The starting design is an antibody Fv, a paired heavy and light variable domain, set against an NFACT RNA binding domain-containing protein from Bacillales.

Target: TVDDIDDIRDELAEQGFMKQRKQSKKKKQSKIQLQTYHSTDGDTILVGKNNKQNDYLTNKKARKNHLWFHTKDIPGSHVVILNESPSETTIKEAAMLAGYFSKAGSSAQIPVDYTEIRHVHKPSGAKPGFVTYDSQKTLFA

Starting design: VH: QVQLVESGGGVVQPGRSLRLSCAASGFTFKDFLMHWVRQAPGKGLEWVALISYSGSLKYYSDSVKGRFTISRDNSKNTLYLQLKSLRPDDTAVYYCVGGQSKSFSDGFDHWGQGTLVTVSS VL: DIQMTQSPSSLSASIGDRVTITCRASRHIGYRLNWYQHKPGRAPKLLIYEVSSLEAGVPSRFSGSGSGTDFTFTISSLQPEDFATYYCQQDSILTSAFGGGTKVDIK

Structure prediction before any mutation:
Amino acid sequence: TVDDIDDIRDELAEQGFMKQRKQSKKKKQSKIQLQTYHSTDGDTILVGKNNKQNDYLTNKKARKNHLWFHTKDIPGSHVVILNESPSETTIKEAAMLAGYFSKAGSSAQIPVDYTEIRHVHKPSGAKPGFVTYDSQKTLFA
Amino acid sequence: QVQLVESGGGVVQPGRSLRLSCAASGFTFKDFLMHWVRQAPGKGLEWVALISYSGSLKYYSDSVKGRFTISRDNSKNTLYLQLKSLRPDDTAVYYCVGGQSKSFSDGFDHWGQGTLVTVSS
Amino acid sequence: DIQMTQSPSSLSASIGDRVTITCRASRHIGYRLNWYQHKPGRAPKLLIYEVSSLEAGVPSRFSGSGSGTDFTFTISSLQPEDFATYYCQQDSILTSAFGGGTKVDIK
Repeated sequence: TVDDIDDIRDELAEQGFMKQRKQSKKKKQSKIQLQTYHSTDGDTILVGKNNKQNDYLTNKKARKNHLWFHTKDIPGSHVVILNESPSETTIKEAAMLAGYFSKAGSSAQIPVDYTEIRHVHKPSGAKPGFVTYDSQKTLFA
Repeated sequence: QVQLVESGGGVVQPGRSLRLSCAASGFTFKDFLMHWVRQAPGKGLEWVALISYSGSLKYYSDSVKGRFTISRDNSKNTLYLQLKSLRPDDTAVYYCVGGQSKSFSDGFDHWGQGTLVTVSS
Repeated sequence: DIQMTQSPSSLSASIGDRVTITCRASRHIGYRLNWYQHKPGRAPKLLIYEVSSLEAGVPSRFSGSGSGTDFTFTISSLQPEDFATYYCQQDSILTSAFGGGTKVDIK
């Protein structure tokens, strides 16, 4: 990996990125397990790490006013902040998670789009996790 | 009804260049990660290159890096592969390939029929 | 780069047989493995994505399993239309790679 990127990833992991809650073994297998992270300001950030998790997070779990994040130009995780009025710090950290969990992984300075869930749509007949979106803003993470 | 139609293949001498084109229709081209995959006679499938949705990011297999250039024109729904410094082992059927966007699954859903490039001394 | 080792390179089987093909990655790729069917004169066809998810329209006799570095593709009861070459493919990173292929022939 590139040293600069690894340093950024390590810092993010140590500051609040690395906390991951393991779901109870007693839950029925019908539940989709999402990765849960907490921002520096204490906000909950959910991350999908495969097609089924992305689909569930975006189309079932998240509410219309939640912010949704995805890399602009390559495949990657869907990331949602559960606070409807998140701080700029939380927004930056969610964008970093989206960049980190994209197919580019260790690459630096990846453009990340974000918008409200209300602007994210699964076209009829699309595979799990496929969406279109509009009204986005872009951050470089 | 998705269609990917490659063109530009042919017979060329080593060291020469060719440009392959792939015309896309039946889907929203700009939303797809596009690839080239090739198959040499009697050999398996080999991934060659990809280009991101906007065209700003490009990745190549080690076997073609520095010699091939992938590009796309989203206004014309066309994918390109410029083949330079061709070698006999570049002889193959070249497939235009699309993968689903905005998802982790890069499973190659859409394939063209292929265009044959023969590099013969 | 991630190398994919697929075995066997070929096999002969009869209609109704159970066919098993394996694929090993040179590095841990989690669940980022896909399977394709390729018949001469036709474009390859995606059968299975993310190890075990069937592409739409793919019969349930096709299945996949595994994780990490070791993956298995199974045809539970071989049909006449299943004689083809099968490929695994990793997509853990953008620079993808295919296995060497397994040709399934009539015994």

Numbering runs sequentially along each chain. Antibody residues are marked heavy or light, and unmarked residues belong to the target. Every structure and outcome here is a model's prediction, with no experiment behind it.

In CDR-H2, heavy Ser52, Tyr53, Ser54 and Ser56 hydrogen-bond to Asp73 on a target loop. CDR-H3 runs past Phe130, His70 and Asn51. Heavy Asp109 and light Glu55 form salt bridges with Lys127, and light Asp91 with Lys103.

## Round 1: Heavy 32, 101 and 105

The heavy p.Phe32Tyr/p.Ser101Gly/p.Ser105Phe variant is predicted to bind better than the starting design and becomes the current lead. Heavy 105 trades a backbone hydrogen bond to Asn51 for ring packing on Pro75 and Gly76, while heavy Phe104 releases Lys49, Asn51 and Ser77. The other two mutations make little or no contact, so the new ring is a plausible, unproven cause.

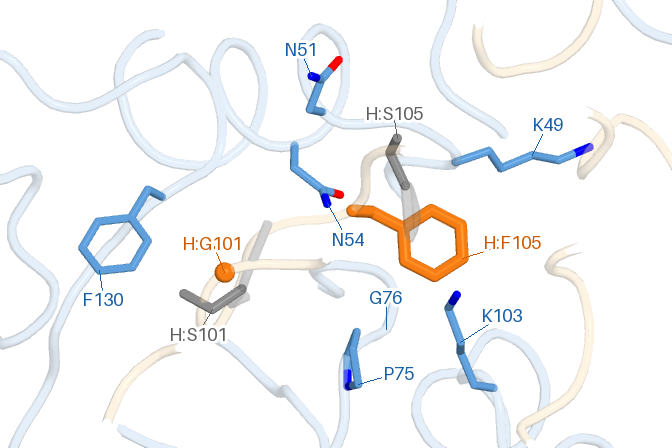
Heavy p.Ser101Gly/p.Ser105Phe near Pro75, Gly76 and Phe130, with the old binder laid onto the new pose, old side chains gray, new ones orange and target residues blue. Here and below, any dashes link polar atoms that lie close in one sampled model; some don't hold up in repeat predictions, and the text doesn't count them.

## Round 2: Heavy 31, 103 and 104

Relative to the current lead, heavy p.Asp31Tyr/p.Ser103Gly/p.Phe104Ser is expected to bind better, and it carries forward. Heavy Tyr31 packs on Phe130 and Thr132, where aspartate made no steady contact. Heavy Gly103 adds a backbone bond to His70, and heavy Ser104 swaps bulky packing for hydrogen bonds to Asn51 and Pro128. Smaller residues may let CDR-H3 settle closer, since heavy Lys102 now bonds to the backbones of Lys72 and Val131.

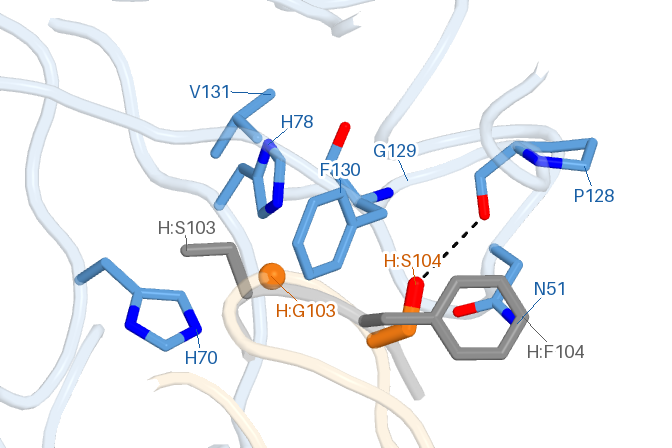
Heavy p.Ser103Gly/p.Phe104Ser near Asn51, His70, His78 and Pro128.

## Round 3: Heavy 103, light 50 and 94

With heavy p.Gly103Ile and light p.Glu50Tyr/p.Leu94Tyr, predicted binding drops sharply. Heavy 103 loses its backbone bonds to His70 and His78 and rests on Gly129 instead. The light tyrosines meet Lys49 and Ala104 in place of Asn50, Ile74 and Lys103. The pose shifts, perhaps to accommodate the added bulk.

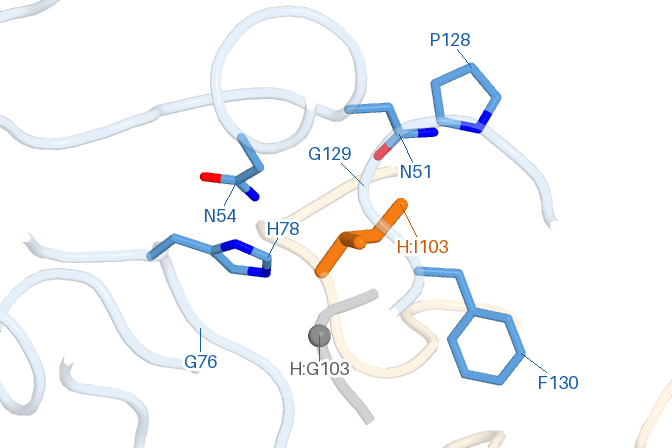
Heavy p.Gly103Ile near His78 and Gly129.

## Round 4: Heavy 57 and light 91

The variant with heavy p.Leu57Gln and light p.Asp91Met is modelled to bind far less well than the current lead. Heavy Gln57 gains a bond to the Lys72 backbone, but heavy Lys102 loses its own. Light 91 gives up its salt bridge and backbone bond to Lys103, a likely cost of removing the charge.

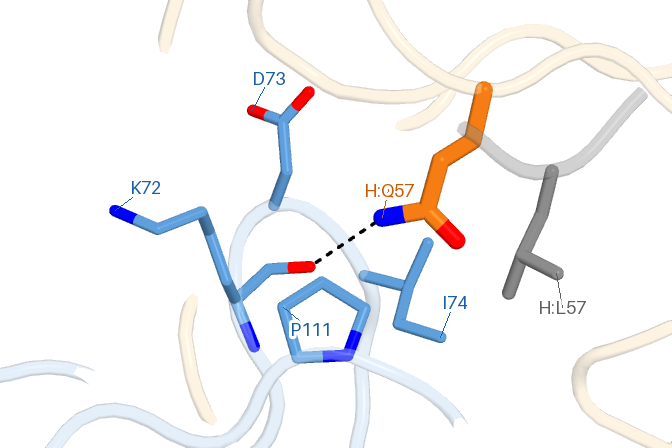
Heavy p.Leu57Gln near Lys72, Asp73 and Ile74.

## Round 5: Heavy 56 and 105

Against the current lead, heavy p.Ser56Gly/p.Phe105Asp is predicted to bind worse. Heavy 56 loses its hydrogen bond to Asp73. Heavy Asp105 makes a backbone bond to Asn51 but does not replace the ring's packing across Pro75, Gly76 and Lys103, and the pose moves.

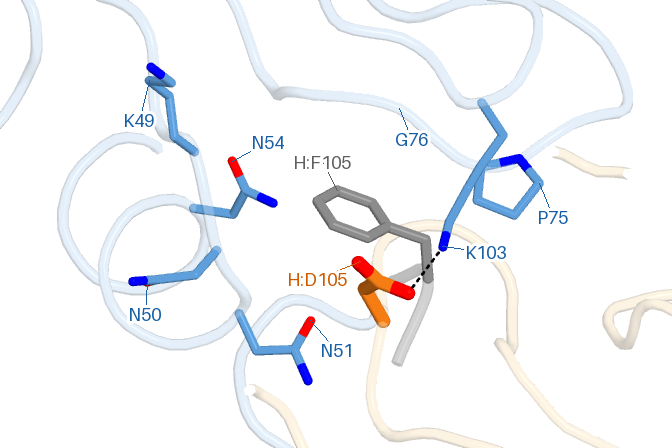
Heavy p.Phe105Asp near Asn51, Pro75, Gly76 and Lys103.

## Round 6: Heavy 53 and 105, light 94

Heavy p.Tyr53Val/p.Phe105Tyr with light p.Leu94Ile sends computed binding steeply downward. Heavy Val53 loses Ile74 and some hydrogen bonding to Asp73, heavy Tyr105 only grazes Lys49 and Ser77, and light 94 moves from Ile74 and Lys103 to Ala104 and Ser107. With the whole pose displaced, no single mutation can be blamed.

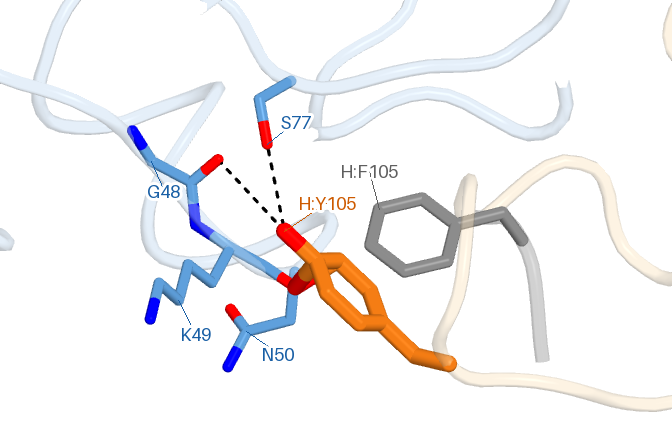
Heavy p.Phe105Tyr near Lys49 and Ser77, with the old binder laid onto the new pose.

## Round 7: Heavy 100

The heavy p.Gln100Asp variant is predicted to bind more readily and becomes the current lead. Glutamine had no steady contact, whereas aspartate packs on Pro75 and forms a salt bridge with Lys103. That charge pairing appears to outweigh the hydrogen bonds lost from heavy Ser104 and Asp106, the latter now bonding to Lys127 instead of Asn51.

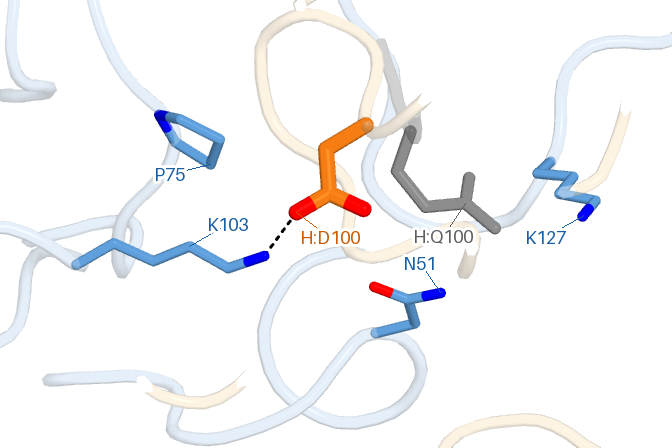
Heavy p.Gln100Asp near Pro75 and Lys103.

## Round 8: Heavy 102

Compared with the current lead, heavy p.Lys102Pro is expected to bind worse. Proline keeps the backbone bond with Val131 and touches Phe130, but loses the Lys72 hydrogen bond and the packing on Tyr133. Lysine's long stem and amine tip seem suited to doing both jobs at once.

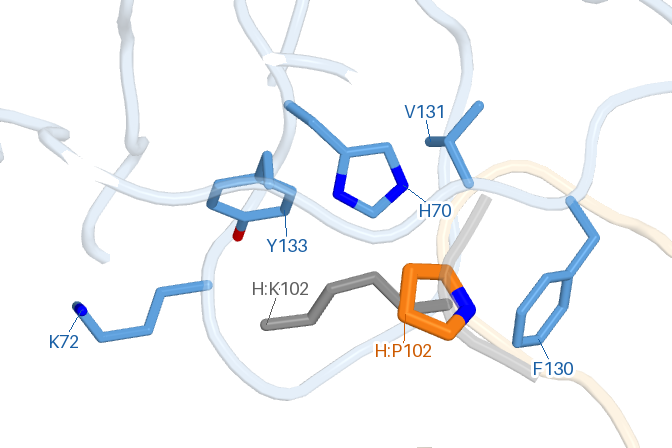
Heavy p.Lys102Pro near Lys72, Val131 and Tyr133.

## Round 9: Heavy 54 and 103

For heavy p.Ser54Asn/p.Gly103Arg, predicted binding falls a long way. Heavy Asn54 loses serine's side-chain bond to Asp73. Heavy Arg103 gains much contact, packing on Trp68, His70, Val131 and Tyr133 and bonding to Lys72. However, heavy Lys102 loses Lys72 and Tyr133, so arginine may be evicting a useful neighbor.

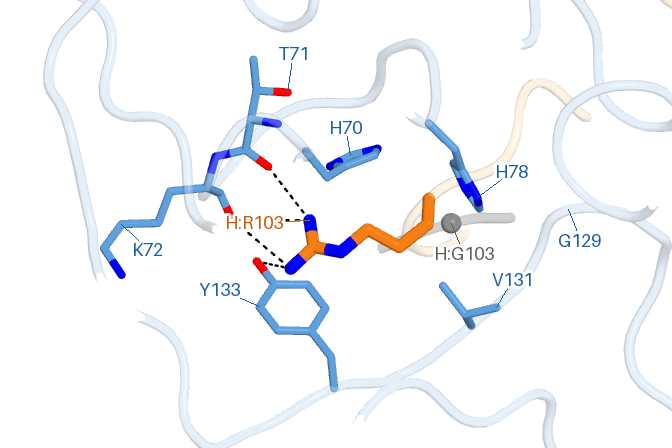
Heavy p.Gly103Arg near His70, Lys72 and Tyr133.

## Round 10: Heavy 104 and 109, light 50

The variant with heavy p.Ser104Tyr/p.Asp109Tyr and light p.Glu50Ser is modelled to bind much less readily. Heavy 104 leaves Gly129 and Phe130, heavy 109 forfeits its Lys127 salt bridge, and light 50 lets go of Asn50 and Asn51. The pose shifts, plausibly because several anchors go together.

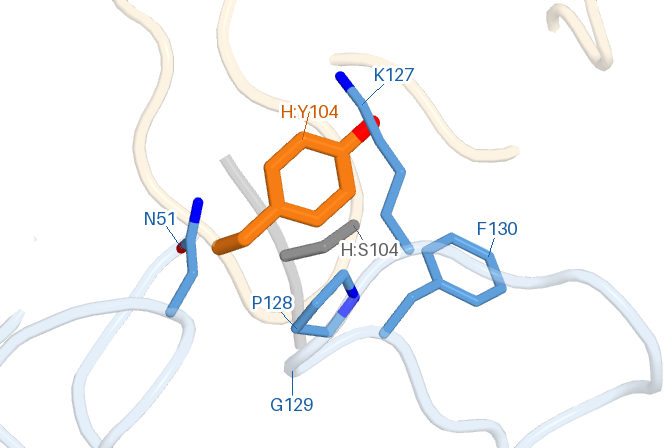
Heavy p.Ser104Tyr near Asn51, Gly129 and Phe130.

## Round 11: Heavy 32, 33 and 102

Next to the current lead, heavy p.Tyr32Glu/p.Leu33Tyr/p.Lys102Leu is predicted to bind far worse. Heavy 32 trades Phe130 packing for a Lys127 salt bridge. Heavy Tyr33 adds bonds to the Asp73 and Ile74 backbones, but heavy Tyr53 loses its bonds to Asp73, possibly through crowding. Heavy Leu102 still packs on Tyr133 but has no polar tip for Lys72.

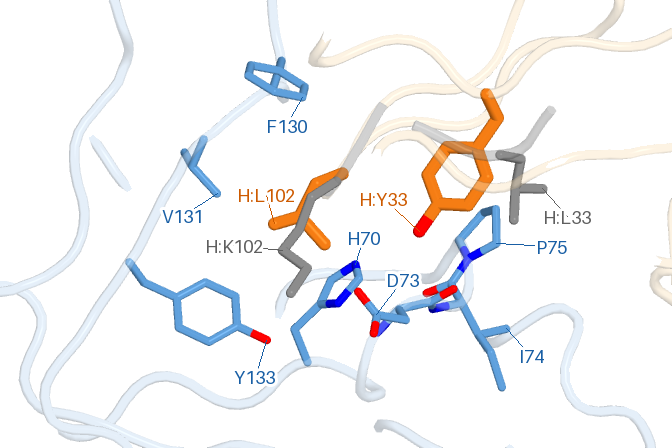
Heavy p.Leu33Tyr/p.Lys102Leu near Asp73, Ile74 and Tyr133.

## Round 12: Heavy 54 and 105, light 32

Combining heavy p.Ser54Arg/p.Phe105Trp with light p.Arg32Tyr lowers computed binding greatly. Heavy Arg54 forms a salt bridge with Asp73, heavy Trp105 spreads onto Lys49, Asn50 and Ser77 while leaving Pro75, and light 32 loses its bond to the Lys49 backbone. These contacts do not explain so large a drop.

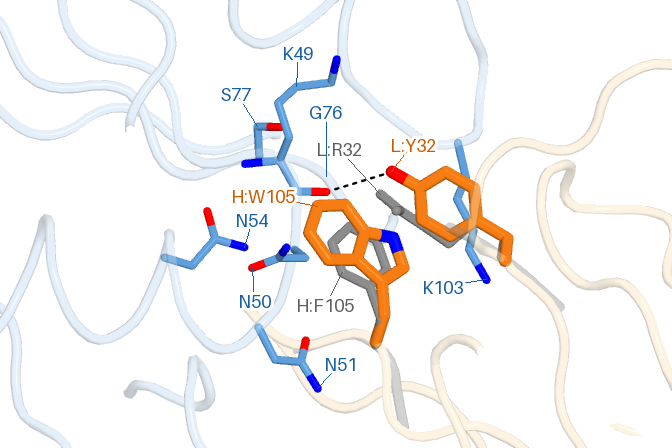
Heavy p.Phe105Trp and light p.Arg32Tyr near Lys49, Asn50 and Ser77.

## Round 13: Light 32 and 93

The light p.Arg32His/p.Ile93Gly variant is predicted to bind better and takes over as the current lead. Light His32 gives up the Lys49 backbone bond and only brushes Lys103, as light 93 does both before and after. The contacts offer no clear reason for the gain.

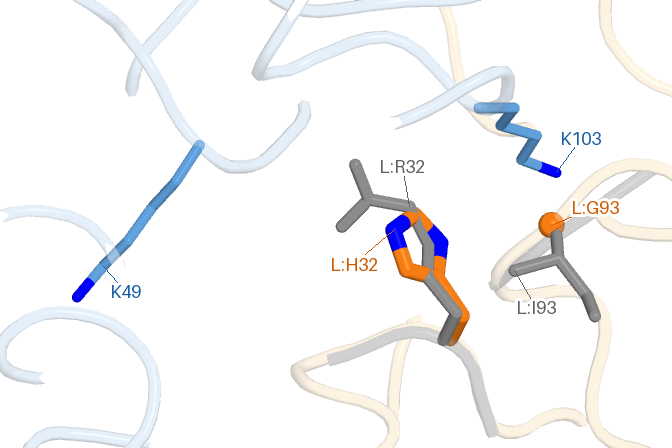
Light p.Arg32His/p.Ile93Gly near Lys49 and Lys103.

## Round 14: Heavy 102, 104 and 105

Relative to the current lead, heavy p.Lys102Arg/p.Ser104Gly/p.Phe105Ser is expected to bind far worse. Heavy Arg102 bonds to His70 and His78 instead of Lys72 and Val131, heavy Gly104 leaves Gly129 and Phe130 for Asn51, and heavy Ser105 makes no steady contact. The pose shifts, and keeping the positive charge does not preserve lysine's bonds.

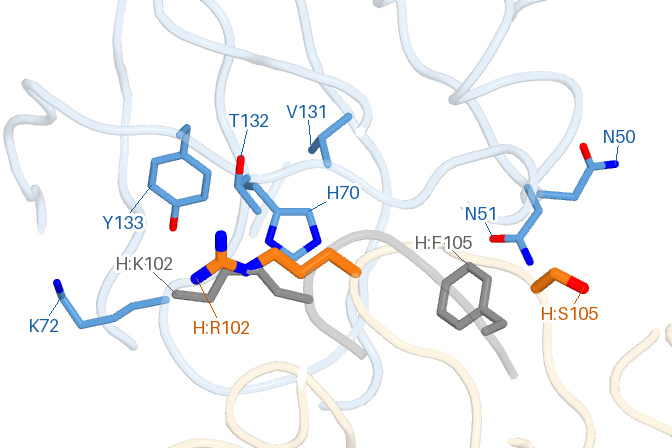
Heavy p.Lys102Arg/p.Phe105Ser near Asn51, His70, Lys72 and Val131.

## Round 15: Heavy 104

With heavy p.Ser104Gln alone, predicted binding declines steeply. Glutamine keeps the packing on Gly129 and Phe130 and adds a bond to the Pro128 backbone. Yet heavy Lys102 loses Val131 and heavy Asp106 loses Lys127, suggesting that a longer side chain here unseats its neighbors.

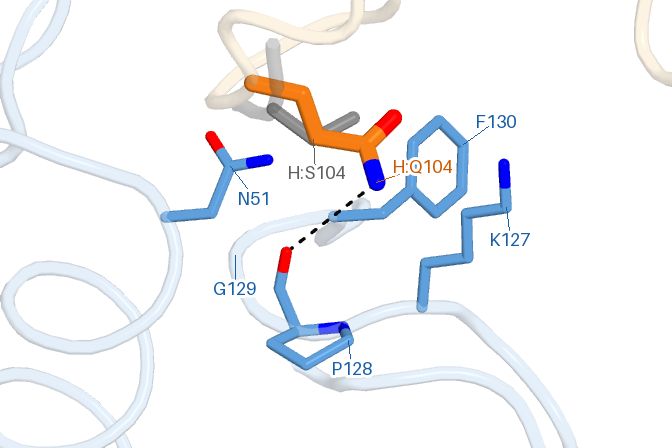
Heavy p.Ser104Gln near Pro128, Gly129 and Phe130.

## Round 16: Heavy 31, 53 and 104

The heavy p.Tyr31Gln/p.Tyr53Ser/p.Ser104Val variant is modelled to bind far less well. Without their rings, heavy 31 and 53 merely skim Phe130 and Asp73, while heavy Val104 keeps Phe130 but loses Gly129. The pose changes, consistent with the tyrosines helping to brace it.

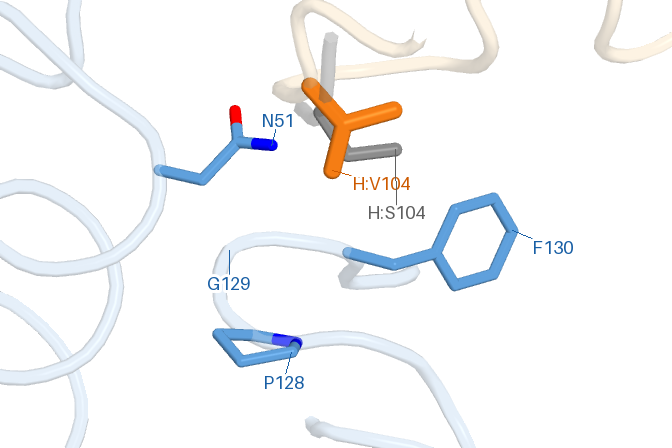
Heavy p.Ser104Val near Gly129 and Phe130.

## Round 17: Heavy 56

Heavy p.Ser56His is predicted to bind about as well as the current lead, which stays in place. Histidine drops serine's hydrogen bond to Asp73, so that bond looks dispensable. This points toward heavy Asp105 as the problem in round 5, though neither mutation there was tried alone.

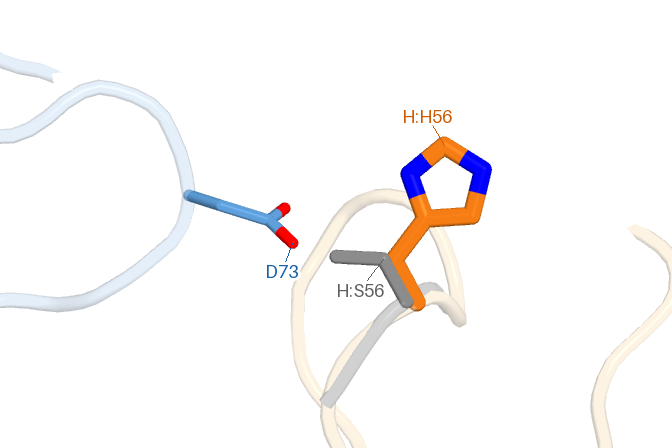
Heavy p.Ser56His beside Asp73.

## What the predictions favor

The best design overall comes from round 13 and carries the mutations of rounds 1, 2, 7 and 13. It is predicted to bind far better than the start, with a confidently modelled interface.

Final design: VH: QVQLVESGGGVVQPGRSLRLSCAASGFTFKYYLMHWVRQAPGKGLEWVALISYSGSLKYYSDSVKGRFTISRDNSKNTLYLQLKSLRPDDTAVYYCVGGDGKGSFDGFDHWGQGTLVTVSS VL: DIQMTQSPSSLSASIGDRVTITCRASRHIGYHLNWYQHKPGRAPKLLIYEVSSLEAGVPSRFSGSGSGTDFTFTISSLQPEDFATYYCQQDSGLTSAFGGGTKVDIK

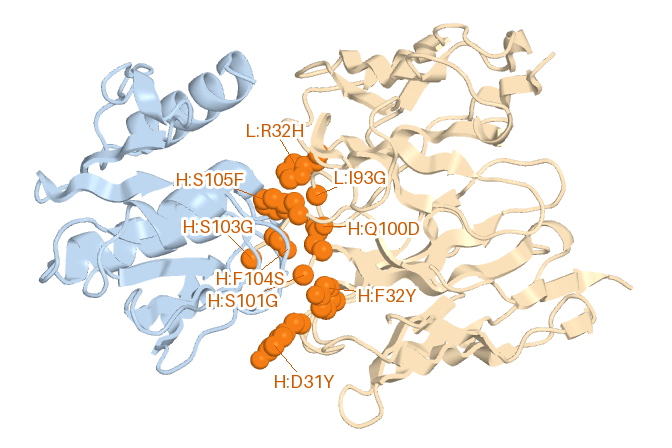
The final complex, with the target pale blue, the binder pale orange and side chains that differ from the start as orange spheres.

The predictions favor acidic partners for the target's lysines: heavy Asp100 and light Asp91 at Lys103, and heavy Asp109 and light Glu55 at Lys127. Only heavy Asp100 has its benefit isolated. Aromatic rings cover the exposed loops, with heavy Tyr31 and Tyr32 on Phe130, and heavy Tyr53 and Phe105 around Pro75. Small hydroxyl side chains at heavy 52 and 54 hold Asp73, while heavy 56 tolerates histidine.

In CDR-H3, the preferred pattern is a lysine at heavy 102 reaching Lys72 and Tyr133, then glycine, serine and phenylalanine. The changes to avoid are added bulk at heavy 103 or 104, replacing heavy Lys102 or Phe105, and removing the acidic anchors, though much of this evidence comes from combined mutations. Above all, new contacts tend not to pay when they displace the backbone hydrogen bonds that seat these loops.